# Tuning a minibinder against Rhodobacterales DsbA

The starting design is a 67-residue minibinder with three helices and an extended tail. It sits on the disulfide bond formation protein DsbA from Rhodobacterales, mainly through its third helix and that tail.

Target sequence: MTTALPQSAIEVTIVSDVMCPWCIIGYRQLEQAMADTGINASIRWEPFELNPDMPVTGQNTSEHIQQKYGSTPEQSEQSRAQMKTLGESLGFAFNWTPKTHMWNTFITHQLLEFALSEGKQHQLKLALFEAHFTDQRDLSQTDVLVDIAATVGLDTDKAKRIIESGELGAITREKQQYWQARGITGVPSMIFGGKYLVTGAQGVAAYTDILKRTAAEAATV

Starting binder sequence: MKTLVEELEELFKKLEIDEKGFKKLKKEKKKLSKKYGADAFYEFWSYLYEYKKKNNVSPSAFIFEFK

Folding the sequences together gives this model.
């Protein structure tokens, strides 16, 4: 609870979706790079929907991938095995099953906007990744989302109101449009110090390099 | 009719580690996003990750100025 990192001059903005396994892999690689270098960054998460037309009932992940991309079950399993191995090396468990679903994430992004105003956004983002990929929870259910919000100290009545009312929908869409207009076409997209863009989960070495570069440039202020 | 995986295999088979190749990769990523949606990047990132590993691609090859 008291393990807050030292304040840093570096801000990293991560355009991301909760359904994106490469987003949590990329974050964990960045986290390792911060630990390796001693360079800390404050993290802000920004909304992107991989599947804005996903039904509220979701879709089985294997079925979605097969229908949309034509991947065989073997090809999909190979990609997931790669991500599972990489996740294990970074301390993150992907516990996919044949019943795993992709969920519509628009509500989760609204909840993340609420969490930002409460100083809990980063914690909520990590909890949502874990709830989906590790714990296989149904993120389409209001009571599940409220429970996750509670685990990071958010007011549950407010969280439920946000989910049910959709009142943060407009600001969420505005942010999504902003990033799309600036050429963000995939996730994760990480922006270091407002200046450098790294797209995709590029590995600890890449994040080490850009953290050092960004920190060095900040020091010449 | 080509699938996403077939398109990715063709793309990475001919990819060269130079400025021309990176411009091609950036252009093709945009085309794949339009054709298959942003979700197509599950497979794209897997292919890129393996390509970088096999070809010892510089860690900084995919760092760009944000404009």
């Amino acid at each position: 609870m008291t393990t807050a990192l030292p304040q840093s001059a570096i801000e990293v903005t991560i355009v991301s979706d909760v359904m994106c396994p490469w987003c949590i892999i990329g974050y964990r690689q960045l986290e390792q790079a911060m630990a390796d270098t001693g360079i800390n960054a404050s993290i802000r998460w920004e909304p992107f929907e991989l599947n804005p037309d996903m039904p509220v009932t979701g879709q089985n992940t294997s079925e979605h991938i097969q229908q949309k991309y034509g991947s065989t079950p073997e090809q999909s399993e190979q990609s997931r095995a790669q991500m599972k191995t990489l996740g294990e090396s970074l301390g993150f468990a992907f516990n996919w099953t044949p019943k795993t679903h992709m969920w519509n994430t628009f509500i989760t992004h609204q909840l993340l906007e609420f969490a930002l105003s409460e100083g809990k956004q980063h914690q909520l983002k990590l909890a949502l990744f874990e709830a989906h990929f590790t714990d296989q929870r149904d993120l389409s259910q209001t009571d599940v989302l409220v429970d996750i919000a509670a685990t990071v100290g958010l007011d549950t009545d407010k969280a439920k109101r946000i989910i049910e009312s959709g009142e943060l929908g407009a600001i969420t869409r505005e942010k999504q449009q902003y990033w799309q207009a600036r050429g963000i076409t995939g996730v994760p997209s990480m922006i270091f110090g407002g200046k450098y863009l790294v797209t995709g989960a590029q590995g600890v070495a890449a994040y080490t390099d850009i953290l050092k570069r960004t920190a060095a440039e900040a020091a010449t202020v | 009719m080509k699938t996403l995986v077939e398109e990715l295999e063709e793309l990475f088979k001919k990819l060269e580690i130079d400025e021309k190749g990176f411009k091609k990769l950036k252009k093709e990523k945009k085309k794949l996003s339009k054709k298959y949606g942003a979700d197509a990047f599950y497979e794209f990132w897997s292919y890129l990750y393996e390509y970088k590993k096999k070809n010892n691609v510089s860690p900084s090859a995919f760092i760009f100025e944000f404009k």

Helix 3 runs past the target's P21 and W22, with its first residues near the target's Y69 and its later turns against Q82, L86 and Q202. The binder's tail lies along the target strand containing K195 and L197, pairing with it backbone to backbone.

All structures and outcomes here are computed, not measured, with each effect inferred by comparing predicted interfaces. Every variant is built on the best design so far, the incumbent, and judged against it.

## Y42E

The binder's Y42, in helix 3, rests against the target's P21 and M102 and hydrogen-bonds to the backbone of M19. Its own backbone bonds to the target's W22.

Y42E versus the starting design: stronger predicted binding, so this becomes the incumbent. E42 keeps the P21 contact and the bond to W22, gives up M19 and M102, and now lies against W22 and M83. A slimmer, flexible side chain may fit this spot more comfortably than a ring. No salt bridge appears, so the charge itself has no obvious role.

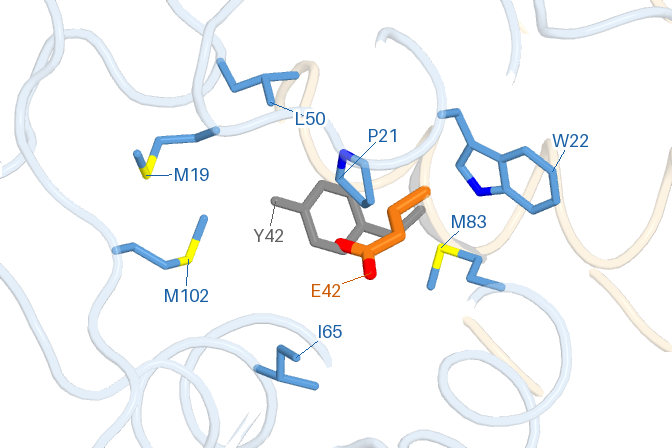
Y42E near the target's M19, P21, W22, M83 and M102, with the old side chain gray, the new one orange and target residues blue. Dashes in these pictures mark polar contacts in a single prediction; the text goes by what most predictions agree on, which may be fewer bonds.

## W45F

One turn along helix 3, the binder's W45 lies against the target's W22, T199 and G200 and hydrogen-bonds to the backbone of V187.

Given W45F, the binder is predicted to bind worse. F45 still meets W22 and G200 but loses T199, and it has no ring NH to offer V187. In this background, the smaller ring probably covers too little of the site.

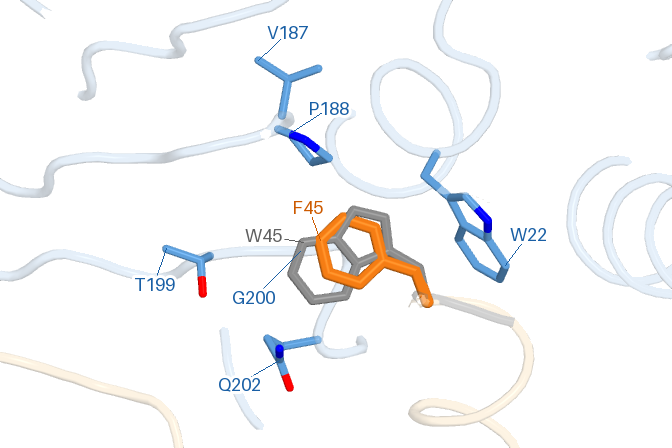
W45F among the target's W22, V187, T199 and G200.

## S46N

The binder's S46, also in helix 3, hydrogen-bonds to the target's Q82.

The predicted grip of the S46N variant loosens sharply. The model cannot place the binder reliably, so there are no new contacts to read. Asparagine can form hydrogen bonds too, but its extra bulk may not fit where serine does.

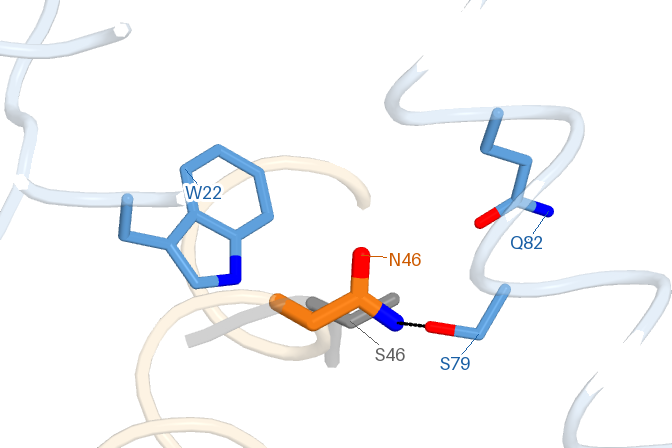
S46N beside the target's W22, S79 and Q82.

## S33D

The binder's S33, in helix 2, only grazes the target's loop residue T185.

Against the incumbent, S33D is computed to be much weaker. D33 grazes T185 just as lightly, while the binder's D39 loses contact with the target's L50. That hardly explains so large a drop, though an unpartnered charge near the target loop could be costly.

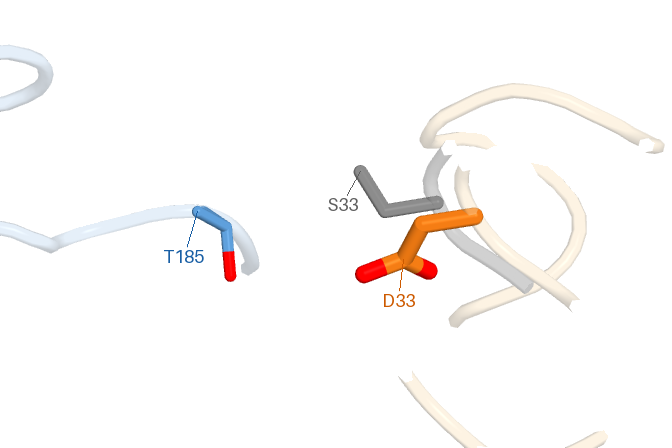
S33D next to the target's T185.

## E43I+F66L

The binder's E43, in helix 3, hydrogen-bonds to the target's S79. In the tail, F66 nestles among the target's W179, R182, I191 and L197, with a backbone bond to K195.

With E43I+F66L, the binder is expected to bind far worse. I43 trades the S79 bond for contact with the target's Y69. L66 keeps I191, L197 and the backbone bond and leans on K195, but no longer reaches W179 or R182. The binder's V5 also shifts from the target's Q75 to S71. Either replacement could be responsible, and this variant cannot separate them.

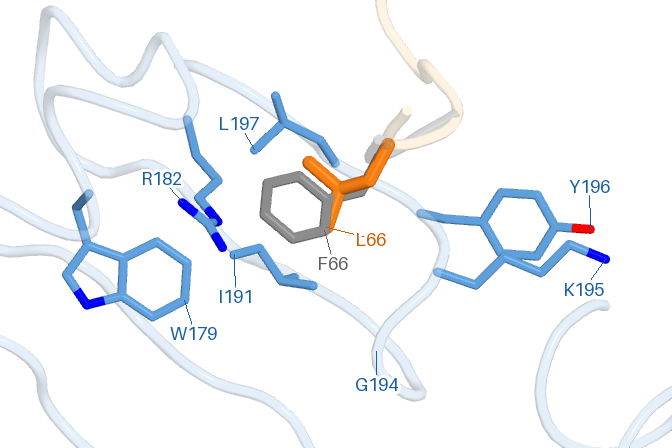
The F66L replacement with the target's W179, R182, I191, K195 and L197.

## Y47R

The binder's Y47 sits in helix 3 and makes no consistent contact with the target.

The modelled grip of the Y47R variant loosens greatly, and no trustworthy binding arrangement emerges. Contacts with the target don't explain this. The tyrosine may support the binder's own fold, or a positive charge may be unwelcome here.

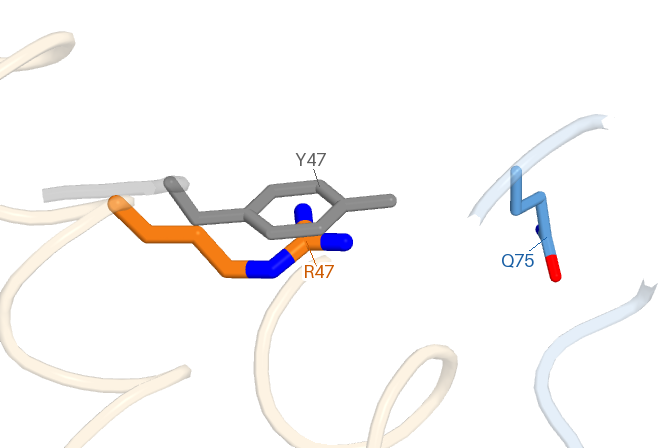
Y47R shown with the target's Q75.

## W45F+F66L

This variant replaces two of the binder's aromatics: W45, which touches the target's W22, T199, G200 and V187, and F66, which sits among W179, R182, I191 and L197.

The pair versus the incumbent: far weaker in the prediction, with no dependable placement on the target. That is a bigger loss than W45F gives alone. Shrinking side chains in both helix 3 and the tail may weaken two anchors at once.

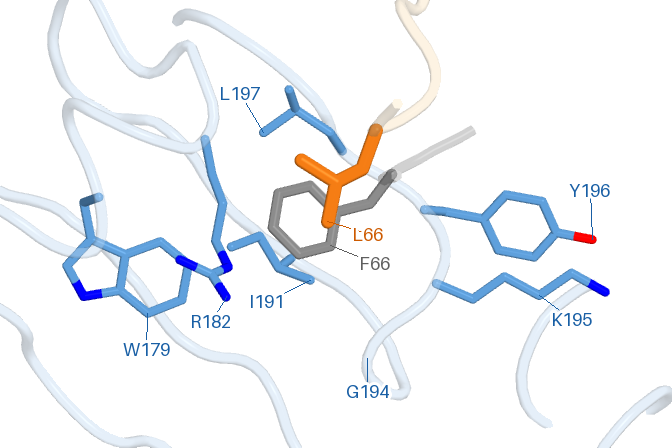
The F66L half of the pair, near the target's W179, R182, I191 and L197.

## Y36F+F66L

The binder's Y36, in helix 2, leans on the target's Y69. Its replacement comes together with that of F66, the tail ring against the target's W179, R182, I191 and L197.

If the binder is given Y36F+F66L, the model expects it to bind much worse. F36 still touches Y69. L66 again loses W179 and R182 while touching K195, and the binder's E65 picks up the target's Y196. The visible losses are in the tail, but the missing hydroxyl at position 36 may matter as well.

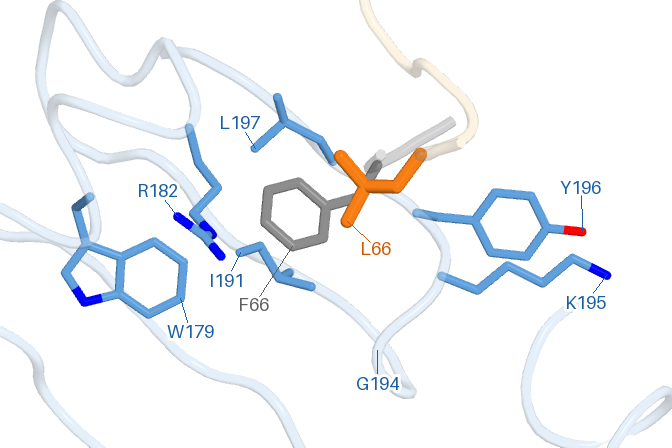
F66L beside the target's W179, R182, I191, K195 and L197.

## L4F

The binder's L4, in helix 1, also rests on the target's Y69.

In the prediction, the L4F variant's grip loosens a great deal. F4 keeps the Y69 contact, but the binder's Y36 loses its own, and V5 moves from the target's Q75 to S71. The larger ring plausibly crowds the cluster of binder residues around Y69.

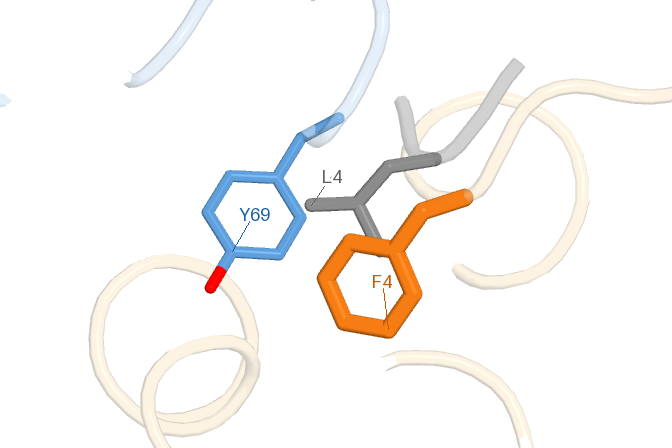
L4F against the target's Y69.

## K29E+L48Q

The binder's K29, in helix 2, only brushes the target's T199 in the incumbent. L48, in helix 3, makes similarly faint contact with the target's Q202.

K29E+L48Q versus the incumbent: stronger predicted binding, and both replacements are carried forward with Y42E. Q48 hydrogen-bonds to Q202, which leucine's side chain cannot do. E29 still just brushes T199, and the binder's S33 gains a hydrogen bond to the backbone of the target's T185. Matching an amide with an amide is an appealing explanation, but the charge reversal at position 29 could contribute too, so the credit goes to the pair.

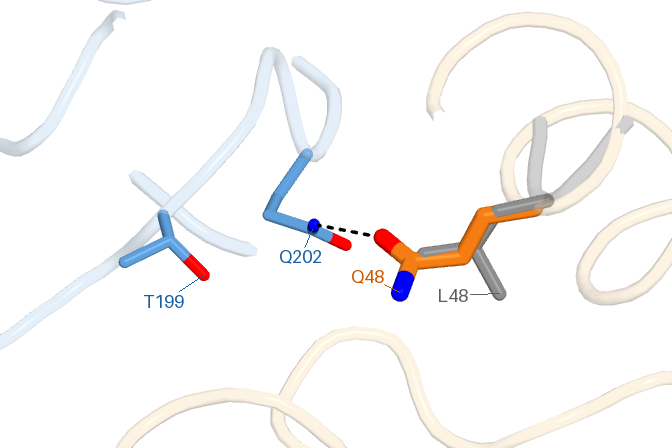
The L48Q replacement with the target's T199 and Q202.

## F41L

The binder's F41, in helix 3, presses against the target's loop residues T185 and G186.

Given F41L, the binder is predicted to bind better, and this variant takes over as the incumbent. L41 itself makes only light contact with those residues. However, the binder's E29 now settles against the target's T199 and S33 against T185, while A38 loses the target's L50. Removing bulk probably lets helix 2 sit closer to the target.

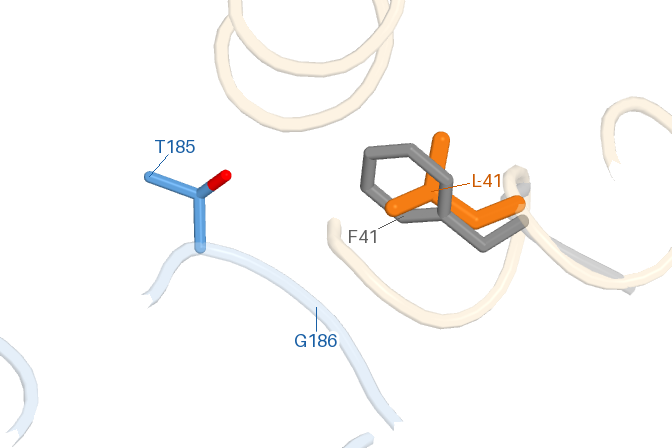
F41L facing the target's T185 and G186.

## F66L

Here the tail replacement is made alone. In the current incumbent, the binder's F66 touches the target's W179, R182, I191, Y196 and L197 and keeps its backbone bond to K195.

The computed grip of the F66L variant loosens. L66 retains R182, I191, L197 and the backbone bond but loses W179 and Y196, with the binder's E65 taking up Y196. W179 drops out in every F66L variant that yields a usable structure, which suggests leucine is too small to span this pocket. The larger losses in the earlier pairs may reflect the partner replacements or the different background.

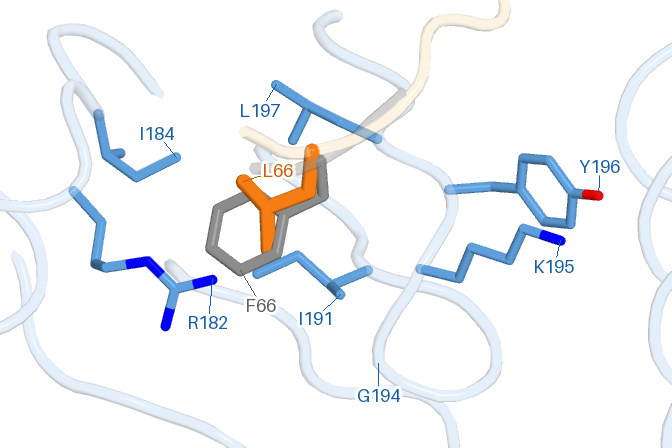
F66L with the target's R182, I191, K195, Y196 and L197.

## W45F

This replacement returns on an incumbent that has since gained K29E+L48Q+F41L. The binder's W45 still lies against the target's W22, T199 and G200 and bonds to the backbone of V187.

W45F versus this incumbent: about equivalent in predicted binding, so W45 stays. The V187 bond disappears, as does the contact between the binder's E29 and T199, but this time F45 itself reaches T199 along with W22 and G200. Covering that surface may matter more than the hydrogen bond, and whether phenylalanine manages it seems to depend on its neighbors.

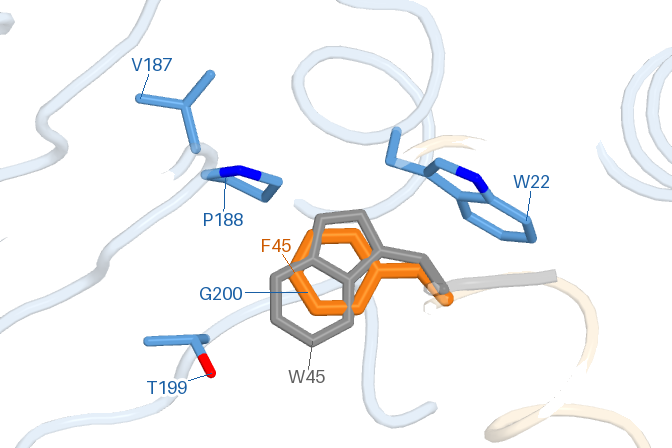
W45F near the target's W22, V187, T199 and G200.

## K26T

The binder's K26, in helix 2, lightly touches the target's L197 and T199.

With K26T, the binder is expected to bind worse. T26 has no lasting contact with the target, and the binder's E29 comes away from T199, although K30 gains a hydrogen bond to the backbone of the target's G183. Threonine is shorter than lysine and less at home in a helix, so it may shift how helix 2 sits.

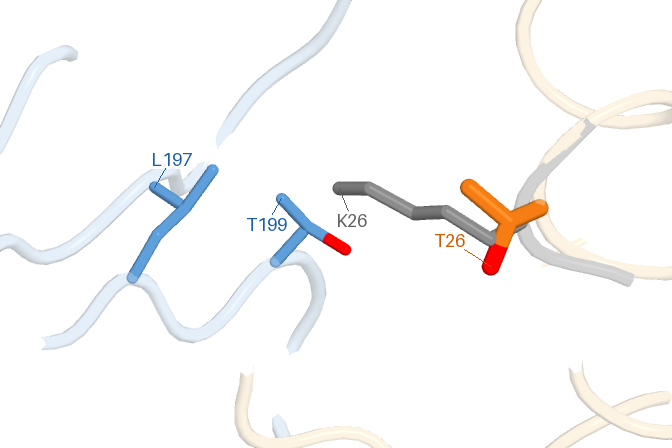
K26T beside the target's L197 and T199.

## E42Y+E50Q

The binder's E42 lies against the target's P21, W22 and M83, with a backbone bond to W22. Farther along helix 3, E50 hydrogen-bonds to the target's Q82.

The predicted grip of the E42Y+E50Q variant loosens markedly. The restored tyrosine bonds to the backbone of M19 and touches C20, P21, L50 and M102, while Q50 touches Q82 without the hydrogen bond. Elsewhere, the binder's Y49 loses a bond to the target's Q29, E29 loses T199, and F66 loses Y196.

The tyrosine may gain local contacts at the expense of the overall fit, consistent with the earlier Y42E result. E50Q is never tested alone, so its share is unknown.

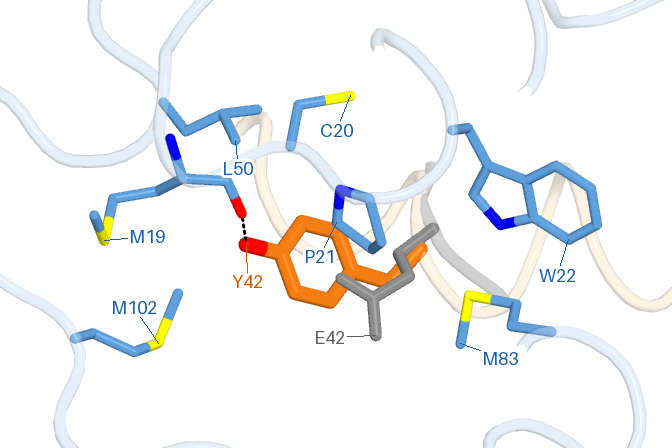
The E42Y replacement among the target's M19, C20, P21, W22, L50, M83 and M102.

## The resulting design

The best design overall carries K29E+F41L+Y42E+L48Q. It is predicted to bind far better than the start, and the model is confident about its interface.

Final binder sequence: MKTLVEELEELFKKLEIDEKGFKKLKKEEKKLSKKYGADALEEFWSYQYEYKKKNNVSPSAFIFEFK

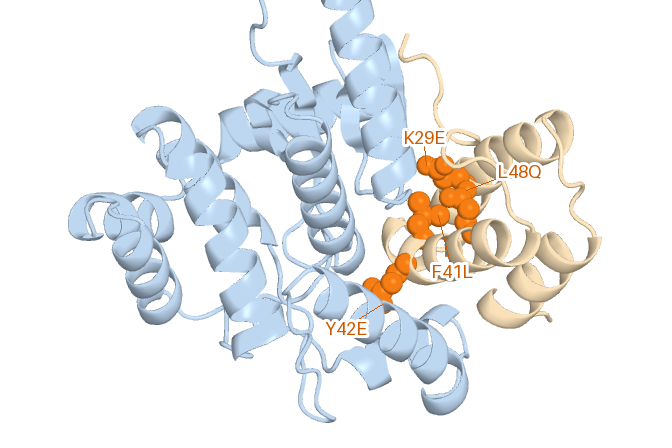
The final complex, with the target pale blue, the binder pale orange and the side chains that differ from the start as orange spheres.

## What this target wants from a binder

The predictions favor a helix laid across the target's P21 and W22, with moderately sized side chains at its near end: leucine over phenylalanine at binder position 41, and glutamate over tyrosine at 42. Position 45 suits a large aromatic covering the target's W22, T199 and G200. Tryptophan is the safer choice, since phenylalanine matches it in only one background.

Polar partners line that helix. The binder's E43 bonds to the target's S79, S46 and E50 to Q82, and Q48 and K52 to Q202, though Q48's benefit is only seen together with E29. The binder's D39, never varied, ties into the target's N51, H64, K68 and Y69.

In the tail, the predictions favor keeping the backbone pairing with the target's K195 and L197, and an aromatic at binder position 66 that reaches W179.

Avoid extra bulk at binder positions 4 and 46, aspartate at 33, arginine at 47 and threonine at 26. Several of these positions have little or no contact with the target, yet changing them still weakens predicted binding.